# Mutating a minibinder against a C-type lysozyme inhibitor domain

The target was a C-type lysozyme inhibitor domain-containing protein from unclassified Alphaproteobacteria: MIEKFVFKFFVVLTTTFFLSSCEKFKRFGQEKYLCSENKLSINQIDIIKTNSIKKAYMVIEGQEVPIQIESIDKNEILLFSNNFKIKINKNNNEVSISDENKIHFLKCESETFNM

The starting design was a 78-residue helical minibinder: MDELIKMLEEARAEFKRQNASPGMQSVAMMLLHMARDEKEGQPYSLEELFEDLLEEAEDNPEVREFVLYVKIQYLLNQ

Modelled complex:
């Protein structure tokens, strides 16, 4: 009798922990970084995601160009293409773009939308 | 596919002009870029995106209606 009660209590606790893990599933969202005029003519960076799909895009010289996502975490976003890497600091919206020779810093403002 | 992309380009421009909701503008952007990626042979399909969007826009009927319309056009043009 006591063993069955302890087993049921343990199962309930385990189920509760699994339910808390369901908060990891994210809904559709967009993080838009609108950048001030700069020498690279990069005006905007977008990260758009659903539960299962993540894509990033950059507007450069008026052209929307796909870029690859290396990583996204709480504090930073790392993006890359064949020629350069992009680092976005989510705490201060500082954006750096680097190639083999130079690092450029952009001032951008973030806009976020979540469904 | 070219017809779908043209439709999505026009919808995105119209949503910007009329200051449509953030959901409409963001979804139109993602649909357009995924359609272009599929046309260029990327391993995605728009069908996976439609499934995610319809589930994730459950509380946004205008976005759901737009996604359904795009999905119907996609399926009719295959």
């Amino acid at each position: 009798m006591i063993e069955k009660f302890v087993f049921k209590f343990f199962v309930v606790l385990t189920t509760t922990f699994f339910l808390s893990s369901c908060e990891k599933f994210k809904r559709f969202g967009q993080e838009k970084y609108l950048c001030s005029e700069n020498k690279l003519s990069i005006n905007q960076i977008d990260i758009i995601k659903t539960n299962s799909i993540k894509k990033a895009y950059m507007v450069i010289e008026g052209q929307e160009v796909p870029i690859q996502i290396e990583s996204i975490d709480k504090n930073e976003i790392l993006l890359f293409s064949n020629n350069f890497k992009i680092k976005i600091n989510k705490n201060n919206n500082e954006v750096s773009i680097s190639d083999e020779n130079k690092i450029h810093f952009l001032k951008c403002e973030s806009e976020t939308f979540n469904m | 596919m070219d017809e779908l992309i043209k439709m999505l380009e026009e919808a995105r421009a119209e949503f910007k002009r009329q200051n449509a909701s953030p959901g409409m503008q963001s979804v139109a952007m993602m649909l357009l870029h995924m359609a272009r990626d599929e046309k260029e042979g990327q391993p995605y399909s728009l069908e996976e995106l439609f499934e995610d969007l319809l589930e994730e826009a459950e509380d946004n009927p205008e976005v759901r209606e737009f996604v359904l319309y795009v999905k119907i056009q996609y399926l009719l043009n295959q």

The binder's second helix lay across target strands bearing hydrophobic F28, I48, I53 and Y57, with charged K55 and E64 nearby. Its third helix met the target's T50–S52 loop, R27 and M115. All structures and outcomes here are computer predictions, untested by experiment.

## H33I

The binder carrying H33I was predicted to underperform the running best, at this point the starting design. H33 had rested against the target's Y57 and hydrogen-bonded to its E64. Isoleucine cannot make that bond, which may be why the variant could not be placed reliably.

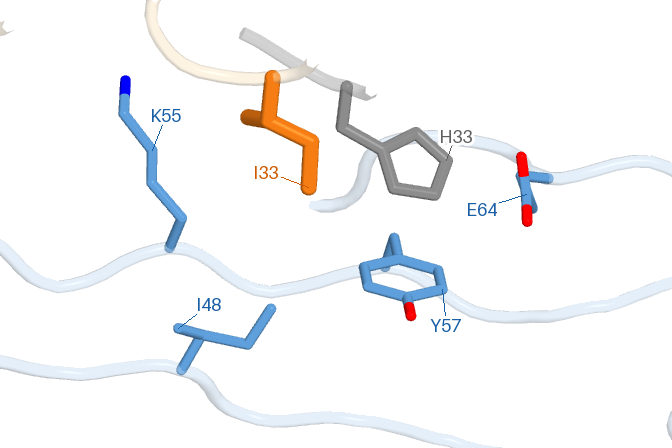
H33I near target I48, K55, Y57 and E64, with the old side chain gray, the new one orange and target residues blue. In every panel, a dashed line is a polar contact in that particular model; the text follows the consensus of the predictions, so the two can differ.

## Y44F + E48Q

Y44F + E48Q appeared to compromise predicted binding. Y44 had leaned on the target's K55, while E48 had hydrogen-bonded to its S52 and touched its I53. The pair removed a hydroxyl and a charge, but no trustworthy pose emerged to show which mattered.

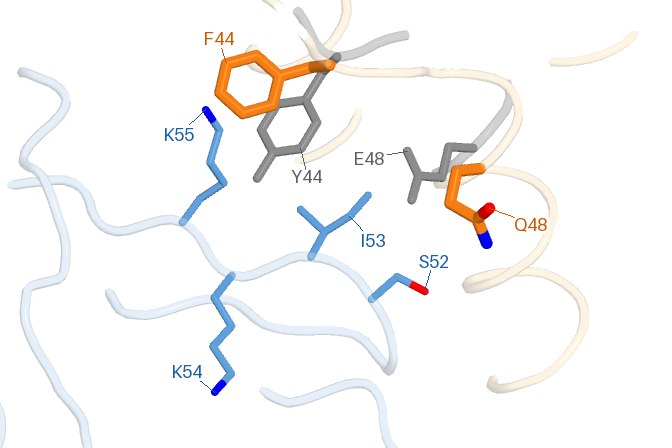
Y44F and E48Q beside target S52, I53 and K55.

## G23N + M29K

With G23N + M29K, the modelled complex seemed more loosely bound. G23 had grazed the target's F113 and M115, and M29 had nestled against its D46, I48 and Y57. A charge beside I48 could be costly, though the pose was uncertain and either mutation could be responsible.

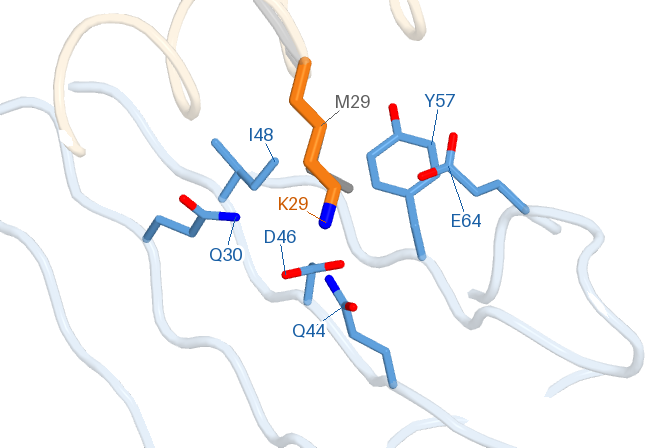
M29K, overlaid on the earlier pose, near target D46, I48 and Y57.

## P22K

For P22K, predicted binding deteriorated relative to the running best. Proline's ring had sat against the target's F113, a compact nonpolar contact that a flexible, charged lysine may copy poorly. The variant had no dependable placement.

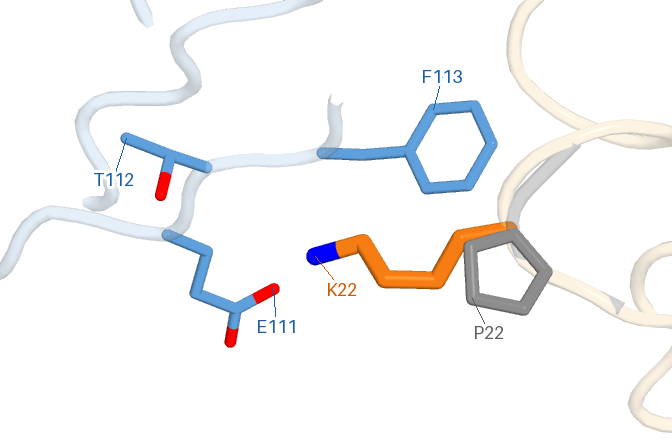
P22K, overlaid on the earlier pose, near target F113.

## E48R + E56W

The E48R + E56W binder was predicted to bind less well than the running best. E48 had contacted the target's S52 and I53, and E56 had been tucked among its R27, F28, T50 and N51. Charge reversal or tryptophan's bulk could have disrupted this edge, but the modelled pose was too uncertain to say.

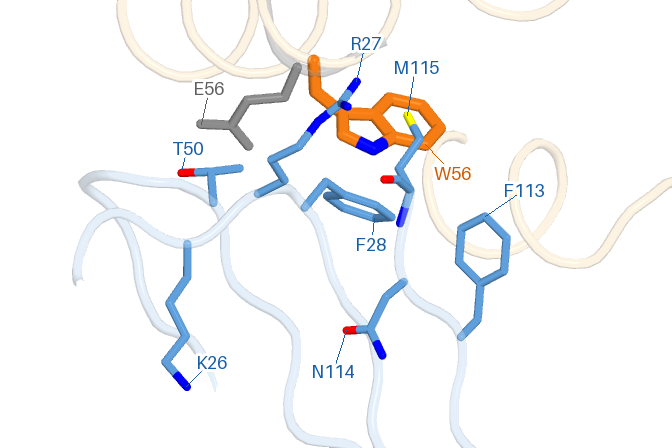
E56W, overlaid on the earlier pose, among target R27, F28, T50 and M115.

## M29Q + V63F

M29Q + V63F appeared to weaken binding in the model, and no convincing pose was found. Glutamine brought a polar group to where M29 had met the target's I48 and Y57. Phenylalanine added bulk where V63 had touched the target's M115. Their effects could not be separated.

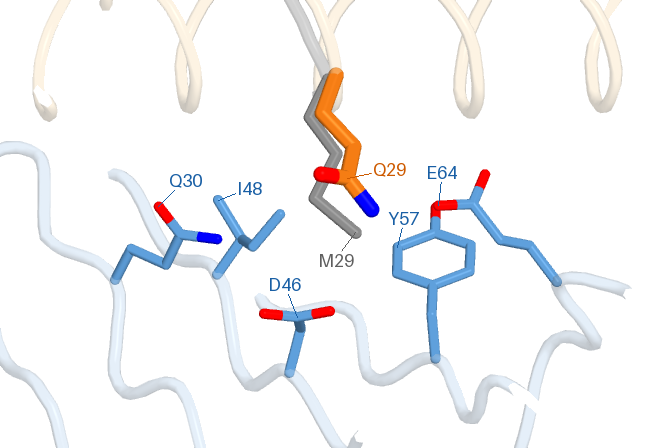
M29Q, overlaid on the earlier pose, near target D46, I48 and Y57.

## E56A

With E56A, the predicted complex seemed more tightly bound, making this the running best. Alanine stayed against the target's R27 but gave up glutamate's hydrogen bonds to the backbone of target F28 and N51. Meanwhile, binder E55 gained a backbone hydrogen bond to R27, and binder E58 formed a salt bridge with it. A small side chain probably let these neighbours settle around the arginine.

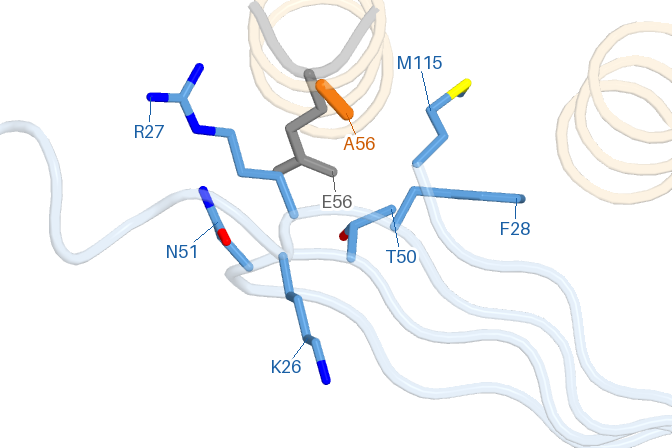
E56A beside target R27, F28, T50 and N51.

## N60Y

For N60Y, predicted binding improved, and the mutation was kept alongside E56A. In this binder loop, asparagine had scarcely reached the target's M115, whereas tyrosine lay against it. Aromatic rings pair well with methionine, which plausibly outweighed binder E48 losing touch with target I53.

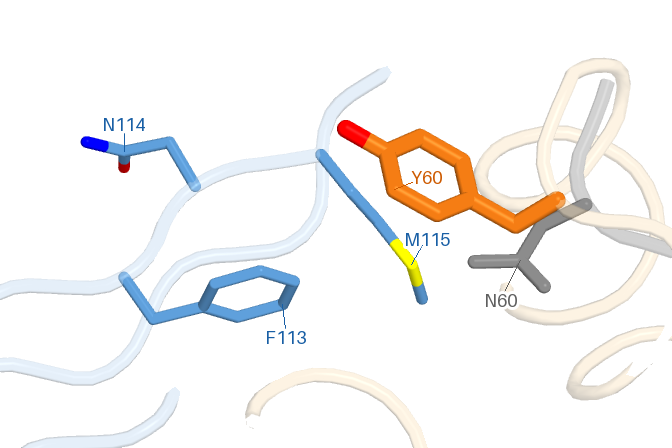
N60Y near target F113 and M115.

## V27I + L53E

The binder carrying V27I + L53E was predicted to fall far short of the running best. Both positions had covered the target's F28. I27 still did, but E53 only brushed it, and binder D52 lost its hydrogen bond to target T50. A charge beside an aromatic ring is the likelier culprit, though L53E was not tried alone.

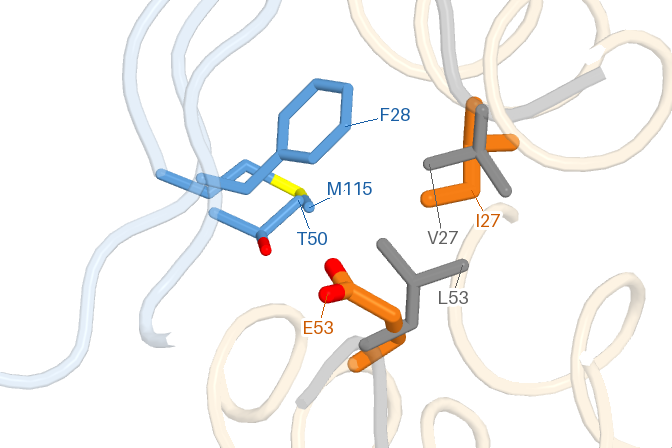
V27I and L53E around target F28 and T50.

## S26V + A56M

S26V + A56M appeared to compromise predicted binding severely, leaving no reliable pose. Valine removed the hydroxyl with which S26 had bonded to the target's Q30. Methionine needed more room where A56 had fitted against the target's R27 and F28. Either could have hurt.

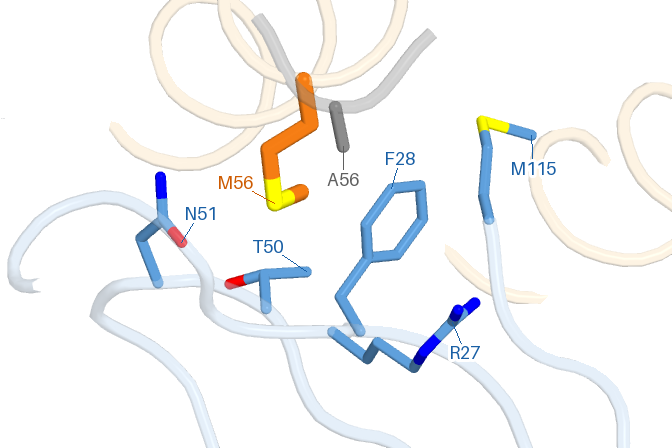
A56M near target R27, F28, T50 and N51.

## S26I

With S26I, the modelled complex seemed more loosely bound. Isoleucine reached further than serine, adding the target's I48 and F113 to its F28 and Q30, but the hydrogen bond to Q30 vanished. Binder M30 also left target F28, and binder D37 lost a hydrogen bond to target Y57. As with valine, a small polar residue seemed to fit better than a branched hydrophobic one.

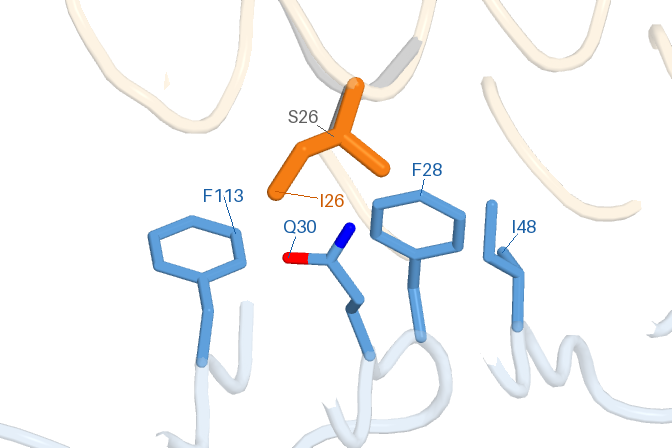
S26I among target F28, Q30, I48 and F113, with the old binder overlaid on the new pose.

## E48Q + L76A

For E48Q + L76A, predicted binding improved, and both were carried forward. Q48 rested against the target's S52, which E48 had by now only skimmed, while position 76 had no lasting target contact before or after. These small changes do not clearly explain the gain. The result did cast suspicion on Y44F in the earlier pairing, although the background had changed.

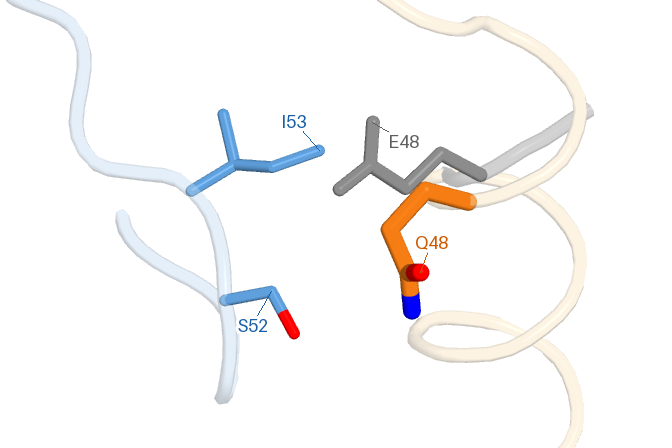
E48Q beside target S52 and I53.

## M30Y + E55Y

The M30Y + E55Y binder was predicted to underperform the running best. Y30 kept methionine's contacts with target F28, I48 and T50, reached K55, and traded packing against I53 for a hydrogen bond to its backbone. Binder Y55 held on to target R27 and added N51. However, binder V27 and A57 parted from target F28 and M115, respectively, suggesting that the extra bulk displaced existing contacts.

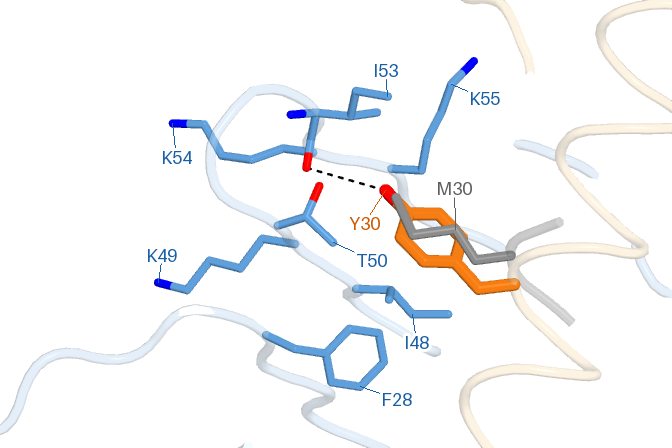
M30Y among target F28, I48, T50, I53 and K55.

## R12K + E58R

R12K + E58R appeared to reduce predicted binding. K12 preserved the salt bridge to the target's E64, but R58 replaced the bridge to its R27 with two positive charges side by side. That repulsion is the more plausible cause, though neither mutation was isolated.

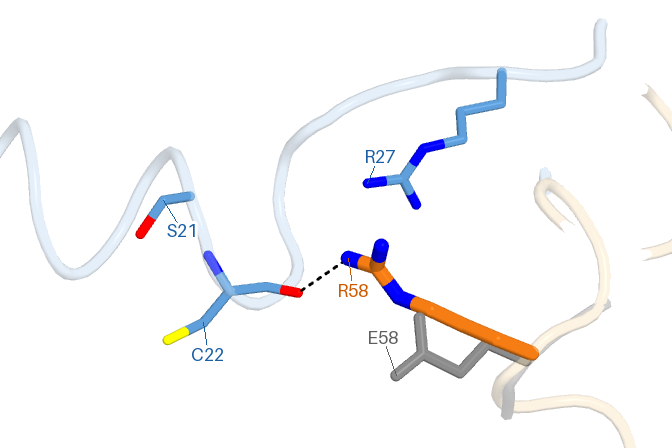
E58R near target R27.

## H33Y + D37E

With H33Y + D37E, the modelled complex seemed more tightly bound, and this became the running best. Unlike isoleucine, Y33 kept both the ring against target Y57 and the hydrogen bond to target E64. The longer E37 retained the salt bridge to target K55 while also touching and hydrogen-bonding to Y57. Binder R36 gained a bridge to E64, although binder M29 slipped off Y57. The richer polar network may explain the gain, which belongs to the pair.

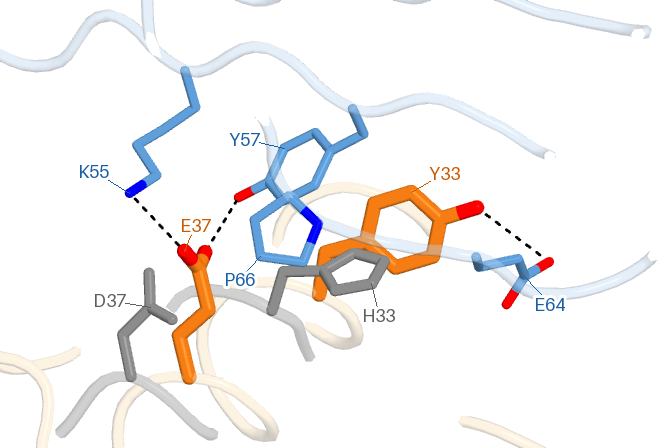
H33Y and D37E beside target K55, Y57 and E64.

## G23N + M29F

For G23N + M29F, predicted binding deteriorated sharply. N23 met the target's M115, where glycine had grazed its F113. F29 added target Y57 to methionine's contacts with D46 and I48, but binder E37 lost its hold on Y57 and binder R36 its bridge to target E64. The ring may have crowded that network, though G23N, present in both losing pairs that included it, could also be responsible.

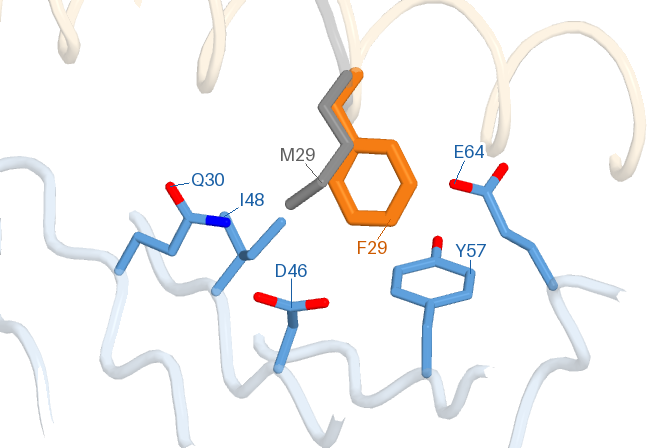
M29F near target D46, I48, Y57 and E64.

## The final design

The overall best combined H33Y + D37E + E48Q + E56A + N60Y + L76A. It had a confidently modelled interface and was predicted to bind far better than the starting design: MDELIKMLEEARAEFKRQNASPGMQSVAMMLLYMAREEKEGQPYSLEQLFEDLLEAAEDYPEVREFVLYVKIQYLANQ

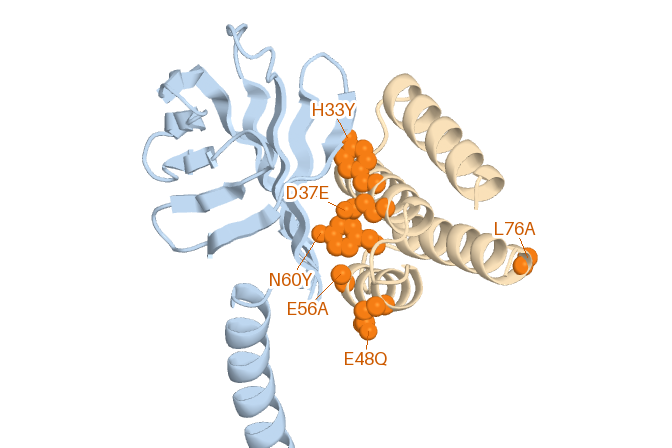
The final complex, with the target pale blue, the binder pale orange and mutated side chains as orange spheres.

## What this target wants

The predictions favor a hydrophobic centre of moderate size, with binder V27, M29, M30, M34, L49 and L53 covering target F28, I48 and I53. At the edge, binder P22 suits target F113, and binder Y60 and V63 suit target M115.

Around that centre, they favor matched polar partners. Binder S26 bonds to target Q30, and binder Q48 and D52 engage the target's T50–S52 loop. A hydrogen-bonding ring at binder position 33, with R12 and R36, meets target E64, while binder E37 spans target K55 and Y57. Target R27 is best served by a small residue at binder position 56 and an acid at 58.

The predictions argue against branched hydrophobic residues at binder positions 26 and 33, and against lysine at 22. More tentatively, since these came from paired mutations, they discourage charges in the hydrophobic centre, extra bulk at 29, 30 or 56, and a positive charge facing target R27.